Student: The target is a cellulase from Acidithiobacillus ferrivorans, with this sequence: MAAHLPGFIKAVSPHGFAPDWVAYSPQEGYHLAPQGADGSYNAIRVYLWAGMSNPDTPGAQRILDSVSGMANYLQSHLLPPVSENWQTGATSGTGPTGFSAALIPYLMQKNMNPAVHNQWLRLNADYDRADGLYGKTAHYYDQNLALFALGWVYHTIRFDRNGELKPSWSNRKQ

The starting minibinder is: MDEFERELEEIFRELIELREEFGRRDADDEEDAEVELLELFAEMDAMFDRFERIYREYIEERRRQ

Structure prediction before any mutation:
């Protein structure tokens, strides 16, 4: 019948939050890594890449469904947590502005327009027009998250249904 | 800057090449599809880390001017 190995992301996201790190052994399966149970600065990219995926891409919907805990959280909270415990579902803190940016493609794929709007409002409020940077500390990780997410939103980095990239900037160099 | 755009274009060209290598897949095998897509995410993570380094250098260069 189907393989005994279940879908990886679902097995390590029992409450719908992706982890930063997990450990594996044949005896224990997936279990707590030495780095802890938190999903934070590594995990945020799982939502970003899943949101940027074409929904018709094989596997994409399965991953999006497996990490629905973040979407459920944002139905009742304005901003994302900085950390989630993948084993318990407990959340803490408020993620930086880059987390709001990274979640926009993900929330758009989830068809959660009010949550998208809330993240967009945060981005605009934190944008420093003099520097062209987001957030008060200009943390470079946040800038990189925003670049990829906004590139997708503005169709700079978008895959069509045939898997072809449609970058808008390439029209200027012909 | 033109260098910044060129690095971004290179990243997405590499993503296209990865997509073509993973291109057609058996749509009836959802677990293998997920594994292959997560492997693509790992490649995107590597590109993300590379670009963060380039972006940091770009921003620091501009702040010196």
């Amino acid at each position: 019948m189907a393989a005994h190995l279940p879908g990886f992301i679902k097995a390590v996201s029992p409450h719908g939050f992706a982890p930063d790190w997990v450990a594996y052994s044949p005896q224990e399966g997936y279990h707590l890594a030495p780095q802890g149970a938190d999903g934070s600065y590594n995990a945020i990219r799982v939502y970003l890449w899943a949101g940027m995926s074409n929904p018709d891409t094989p596997g994409a919907q399965r991953i999006l469904d497996s990490v629905s805990g973040m979407a459920n959280y944002l139905q009742s909270h304005l901003l994302p947590p900085v950390s989630e415990n993948w084993q318990t579902g407990a959340t803490s803190g408020t993620g930086p502005t880059g987390f709001s940016a990274a979640l926009i493609p993900y929330l758009m794929q989830k068809n959660m327009n009010p949550a998208v709007h809330n993240q967009w409002l945060r981005l605009n409020a934190d944008y420093d027009r003099a520097d062209g940077l987001y957030g008060k500390t200009a943390h470079y990780y946040d800038q990189n998250l925003a670049l990829f997410a906004l590139g997708w939103v503005y169709h700079t980095i978008r895959f069509d249904r045939n898997g072809e990239l449609k970058p808008s900037w390439s029209n200027r160099k012909q | 800057m033109d260098e910044f755009e060129r690095e971004l274009e290179e990243i997405f060209r590499e993503l296209i090449e990865l997509r073509e290598e993973f291109g057609r897949r058996d749509a009836d095998d959802e677990e293998d599809a997920e594994v292959e897509l997560l492997e693509l995410f790992a490649e995107m993570d590597a590109m993300f880390d590379r670009f963060e380094r380039i972006y940091r250098e770009y921003i620091e260069e501009r702040r010196r001017q």

Tutor: Every structure and change in binding here is a computational prediction, not an observation.

Student: In the first step, how does E5→D/E52→L affect recognition of the target?

Tutor: Predicted recognition looks essentially the same, so the starting design stays. Binder E5 only grazes target K173, and D5 has no lasting contact. L52 keeps the glutamate's contacts with target Y141 and N144 and adds Y140, suggesting that this position doesn't need a negative charge.

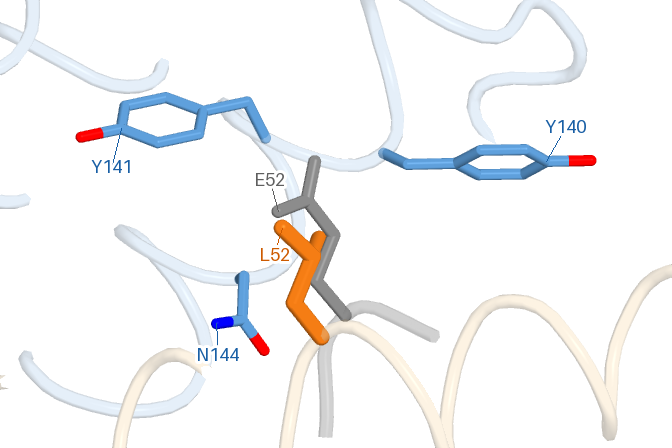
E52→L beside target Y140, Y141 and N144, with the old side chain gray, the new one orange and target residues blue. Dashes in these pictures mark polar contacts in a single prediction; the discussion ignores those that don't recur across predictions.

Student: Is L38→M/E52→R tolerated without loss of affinity?

Tutor: No, predicted affinity falls sharply. Binder L38 normally rests against target F8 and I63, and E52 against Y141 and N144. The variant cannot be placed reliably, so its contacts don't tell us which replacement is responsible.

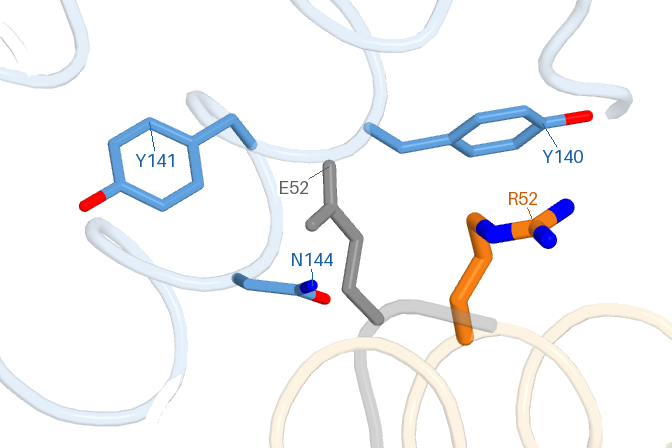
E52→R with target Y140, Y141 and N144.

Student: Does E9→Q/E34→W leave affinity intact?

Tutor: No, modelled affinity drops. Binder E9 has no steady partner, whereas E34 touches target I63 and forms a salt bridge with R62. A bulky, neutral tryptophan cannot make that bridge, which may explain the drop, although the variant's position on the target is uncertain.

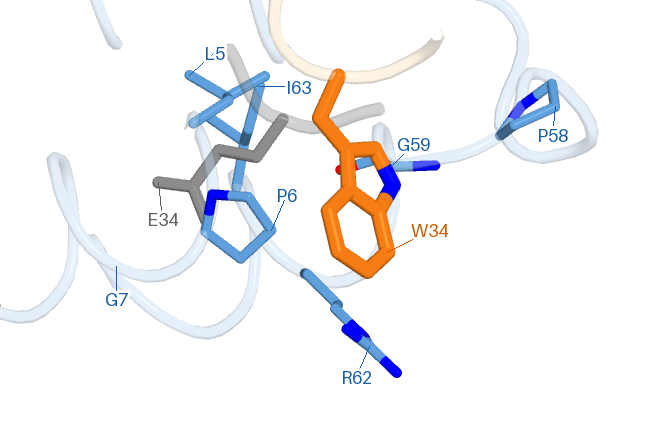
E34→W near target P6, G7, R62 and I63.

Student: Does R25→Y/E52→R make this a weaker binder?

Tutor: Yes, it is predicted to be much weaker, again without a trustworthy binding geometry. R25, in the binder's loop, only brushes target P58. Arginine at 52 has now accompanied large losses with different partners, so I suspect its length or positive charge fits poorly beside target Y141 and N144.

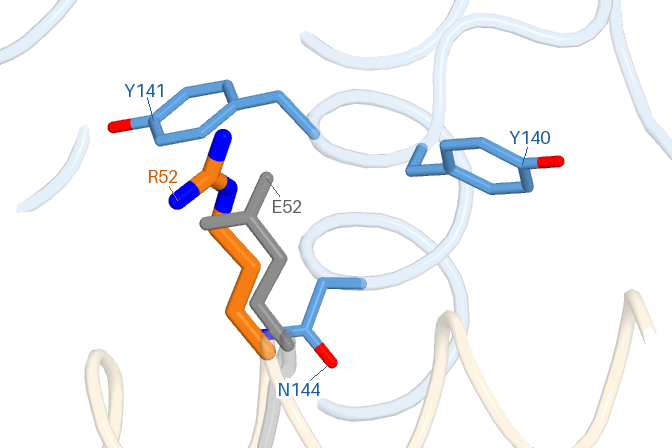
E52→R near target Y140, Y141 and N144, with the variant overlaid on the earlier design's pose.

Student: What does E5→D/E52→A do to affinity?

Tutor: Nothing meaningful; computed affinity holds steady, and we keep the starting design. D5 again has no lasting contact. A52 trades target Y141 and N144 for Y140, while binder L8 and F12 reach target L147, and binder I16 reaches H155. Position 52 seems to contribute little, even though arginine appears unwelcome there.

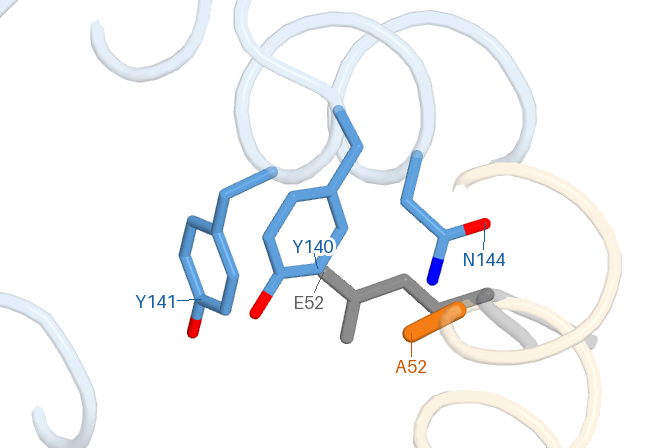
E52→A with target Y140, Y141 and N144.

Student: Say whether F12→S/L37→F raises binding.

Tutor: It doesn't; it lowers predicted binding. Binder F12 lies against target I157, and L37 nestles among target T57, G59, A60 and I63. Serine gives up hydrophobic surface and phenylalanine might crowd that niche, but with no dependable model of this complex, both are guesses.

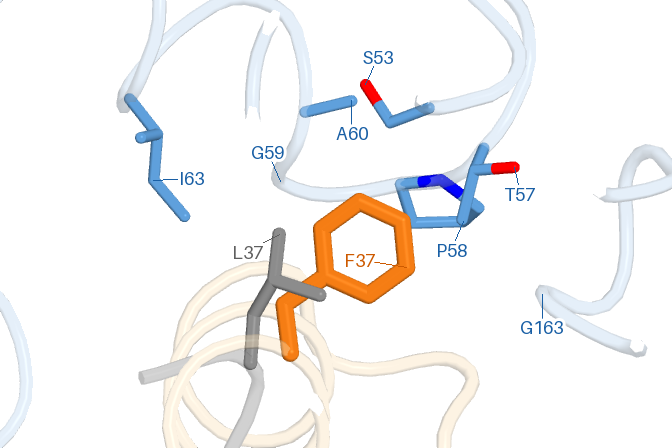
L37→F near target T57, G59, A60 and I63.

Student: Could you help me understand the effect of I16→R/R19→Y on recognition?

Tutor: Predicted recognition improves, and this becomes the best design so far. Binder R19 hardly reaches target N54, whereas Y19 lies against M52, S53 and W152 and hydrogen-bonds to the backbone of W49. R16 meets target W152 where I16 met L165, and binder V35 gains target L5. Tyrosine's pairing of a ring with a hydroxyl plausibly suits this partly hydrophobic, partly polar spot, though the replacements share the credit.

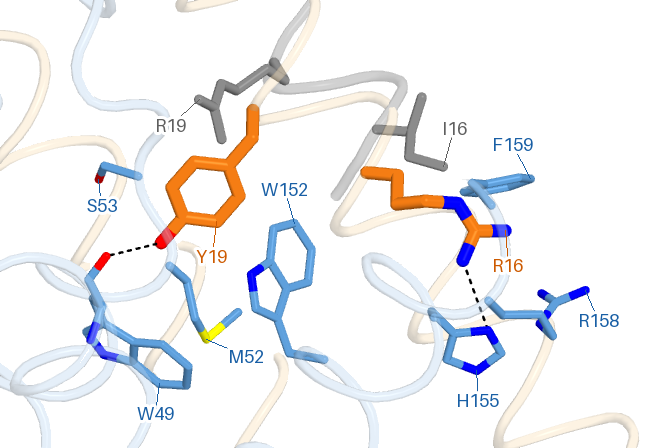
R19→Y and I16→R near target W49, M52, S53 and W152, with the earlier binder overlaid on the variant's pose.

Student: Is F12→Y/F41→Y tolerated without loss of affinity?

Tutor: No, the model predicts a loss. In the best design so far, F12 sits against target F148, G151 and W152, but Y12 moves to I157 and W169. Binder R16 and Y19 also lose target W152. Y41 keeps the phenylalanine's contacts with target W49, A50 and I63 and adds a hydrogen bond to S53. That bond apparently cannot offset the rearrangement, or perhaps the cost of burying hydroxyls.

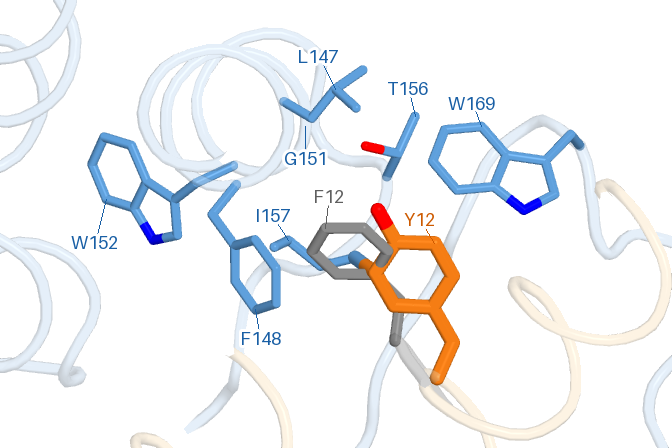
F12→Y near target F148, G151, W152, I157 and W169.

Student: Does F22→Y/L37→I leave affinity intact?

Tutor: Predicted affinity actually increases, so both replacements are carried forward. I37 keeps target A60 and I63 and swaps T57 for G59. Y22 only skims target T57 and P58, where F22 rested on T57. Binder R16 loses target W152, and binder E34 leaves target R62 and I63 for P6 and G7, hydrogen-bonding to the G7 backbone. Isoleucine's branched shape may seat this helix better, and the R62 salt bridge with E34 looks dispensable.

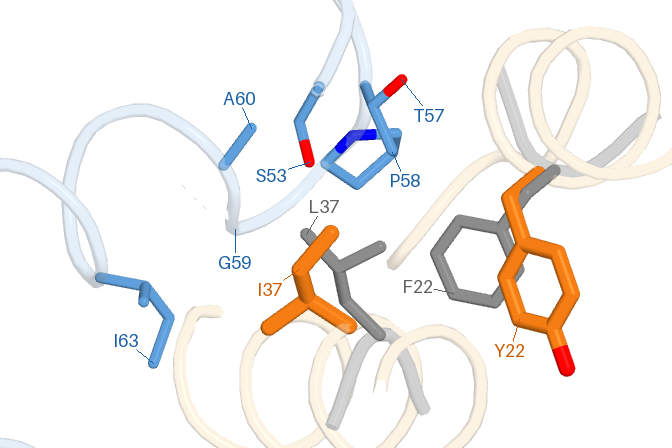
L37→I and F22→Y near target T57, P58, G59, A60 and I63.

Student: Would F12→N/Y22→T make this a weaker binder?

Tutor: Yes, far weaker by prediction. Binder F12 covers target G151, while N12 finds no stable partner. T22 gains hydrogen bonds to target T57, yet binder Y55, I59 and E60 lose target N144, Q143 and Y140, respectively. Glycine leaves room for a flat ring to lie close to a helix, and a small polar side chain probably cannot fill that space.

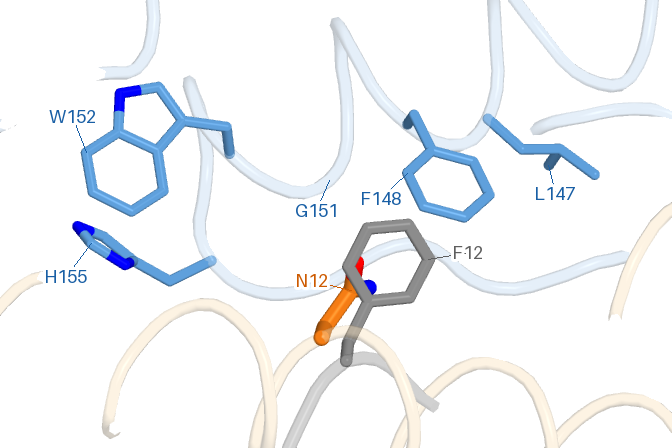
F12→N near target F148, G151 and W152.

Student: What does F12→W/D45→A do to affinity?

Tutor: It lowers predicted affinity greatly, and the variant has no convincing placement. Binder D45 forms a salt bridge with target R45 and a hydrogen bond with W49, and alanine can make neither. The larger ring at 12 may also fit poorly over target G151, so the cause is unresolved.

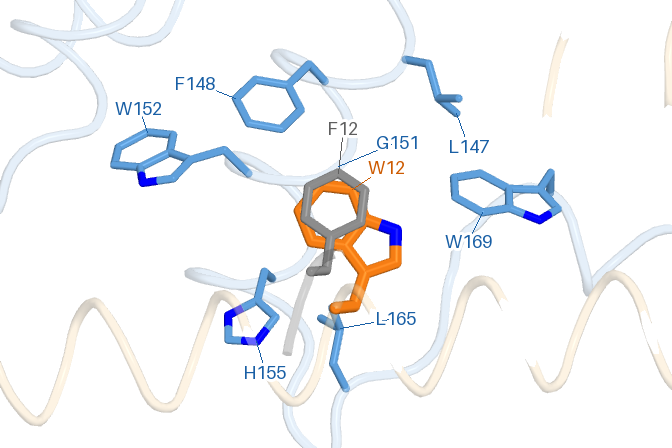
F12→W near target F148, G151, W152 and W169.

Student: Does F12→W/Y22→H raise binding?

Tutor: It doesn't; computed binding falls. W12 leans on target F148 instead of G151, and H22 loses tyrosine's light touch on target T57 and P58. The drop is smaller than when W12 comes with A45, hinting that removing the binder's aspartate does harm of its own.

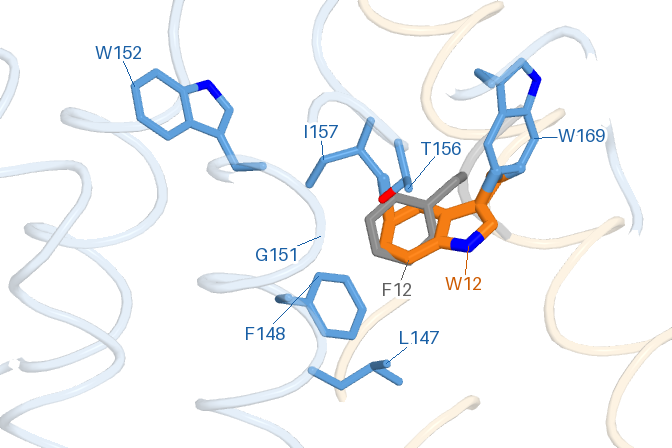
F12→W beside target L147, F148, G151 and I157.

Student: How does F41→W/I59→W affect recognition?

Tutor: Predicted recognition suffers badly. W41 keeps target W49, A50 and I63 and adds I9 and V46, while W59 keeps target Y140 but loses L133 and Q143. The binder shifts, and its E34 loses target G7 and the hydrogen bonds it has been making to the backbone of F8 and I9. The extra bulk may push the helix out of place, even as W41 touches more of the target.

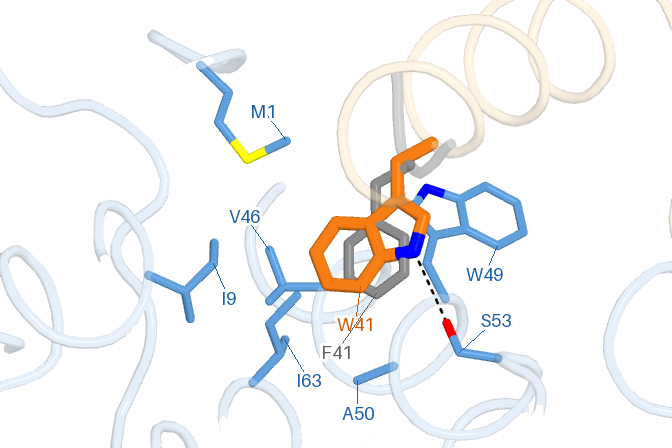
F41→W among target I9, V46, W49, A50 and I63.

Student: Is R16→F/D45→Q tolerated without loss of affinity?

Tutor: No, a large loss is predicted, and the binding arrangement is uncertain. Binder R16 only grazes target F159 at this stage, so position 45 is the likelier culprit. Glutamine can hydrogen-bond, but it is longer than aspartate and has no charge to pair with target R45. Together with the alanine result, that suggests the salt bridge matters.

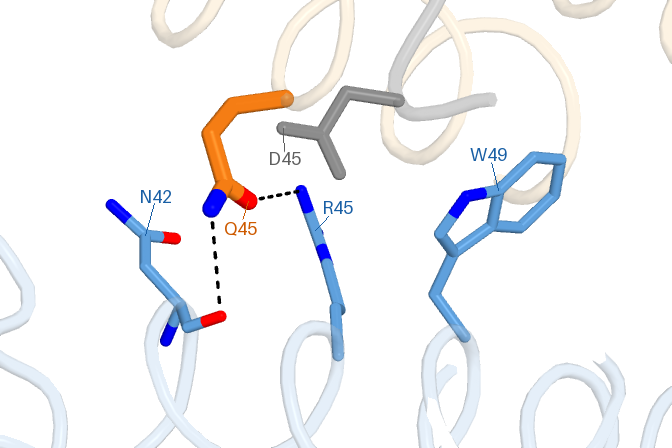
D45→Q with target N42, R45 and W49.

Student: Does Y19→T/R25→L leave affinity intact?

Tutor: No, expected affinity drops steeply. Neither new side chain holds on to the target. Threonine seems too short to reproduce Y19's contacts with target M52 and S53 or its bond to the W49 backbone, while R25 has only a glancing contact with target P58 to lose. Binder E34 also abandons target G7, F8 and I9 and returns to R62.

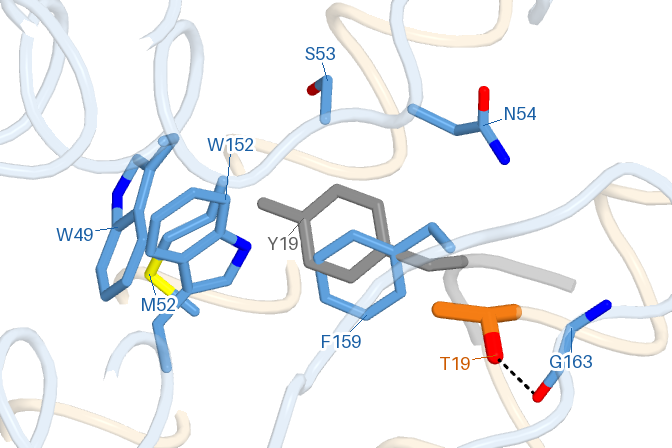
Y19→T near target W49, M52, S53 and N54.

Student: I was wondering whether A27→S/A33→R makes this a weaker binder.

Tutor: Yes, the prediction is a much weaker binder. S27 loses alanine's faint contact with target P58, while R33 still touches that proline, as A33 does. Binder E34 again swings from target G7, F8 and I9 to R62. A long, charged side chain may sit awkwardly against the proline, but the local contacts don't explain so large a loss.

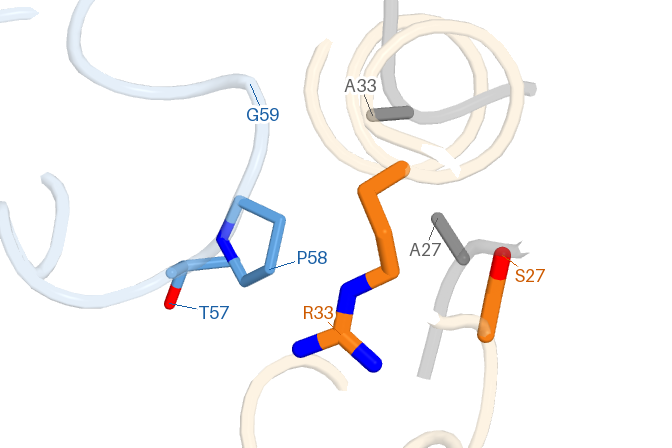
A33→R and A27→S beside target T57, P58 and G59.

Student: What does E30→V/V35→L do to affinity?

Tutor: It lowers it in the model. V30 still touches target R62 but cannot keep the glutamate's salt bridge. Binder V35 fits against target H4, L5 and P6, whereas L35 makes no steady contact, and binder E34 loses target P6 and its bond to the I9 backbone. Either the lost charge or the altered shape could account for this.

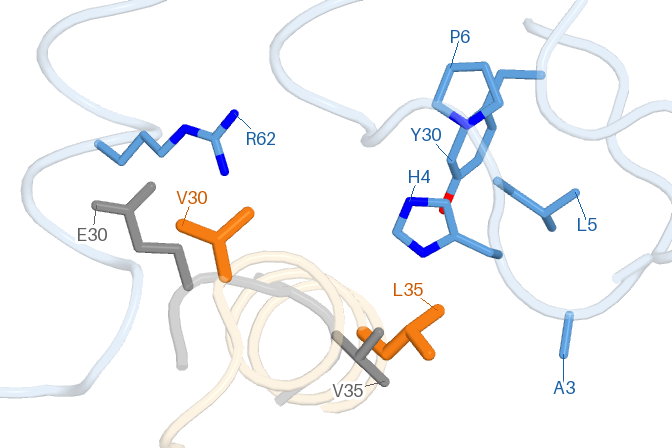
V35→L and E30→V near target H4, L5, P6 and R62.

Student: Say whether E36→I/R56→K raises binding.

Tutor: It does, according to the prediction, and both replacements are kept. Binder E36 has no lasting contact, but I36 settles against target P58, a natural partner for a hydrophobic side chain. K56 touches target Y140 just as R56 does. Binder Y19 gains a backbone hydrogen bond with target N54, and Y22 settles onto target T57, although V35 loses target P6. A closer fit around this target loop is a plausible explanation, but neither replacement is tested alone.

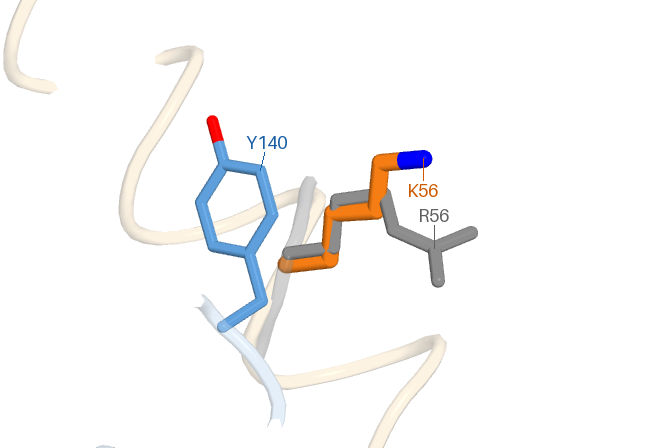
R56→K beside target Y140.

Student: Which design comes out best overall?

Tutor: That one, which combines I16→R/R19→Y/F22→Y/E36→I/L37→I/R56→K. It is predicted to bind far better than the starting design, and its modelled interface is reliable. Its sequence is: MDEFERELEEIFRELRELYEEYGRRDADDEEDAEVIILELFAEMDAMFDRFERIYKEYIEERRRQ

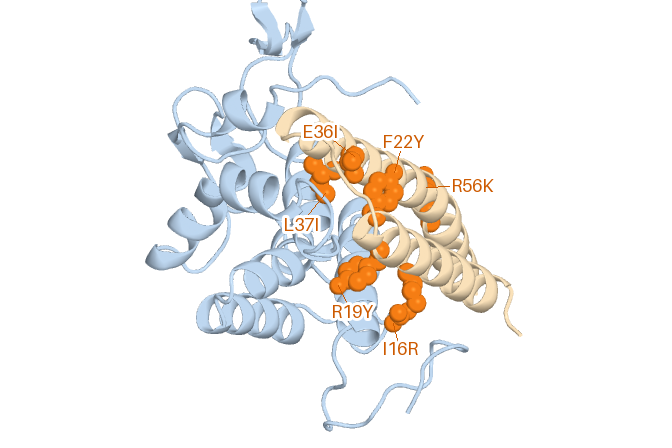
The whole final complex, with the target pale blue, the binder pale orange and side chains that differ from the start shown as orange spheres.

Student: So what does this target want from a binder?

Tutor: The predictions favor a hydrophobic face with a few well-placed polar groups. On the binder's second helix, F41 meets target V46, W49, A50 and I63, while F48, F51 and Y55 cover the target surface around N144, L147 and F148, though those last positions are untested. They favor an acid at binder 45 for target R45 and W49, and glutamate at 34 for the backbone of target G7, F8 and I9. Isoleucines at 36 and 37 suit the target stretch from T57 to I63, and valine at 35 sits beside target H4.

On the first helix, they favor phenylalanine at 12 over target G151 and tyrosine at 19 by target S53 and N54, with R16 hydrogen-bonding to target H155.

They argue against arginine at binder 33 or 52, a neutral residue at 45, a short one at 19, anything tried in place of F12, and larger side chains at 34, 37, 41 or 59. Since replacements come in pairs, these preferences are inferences, best supported where the same pattern recurs with different partners, as at 12, 45 and 52.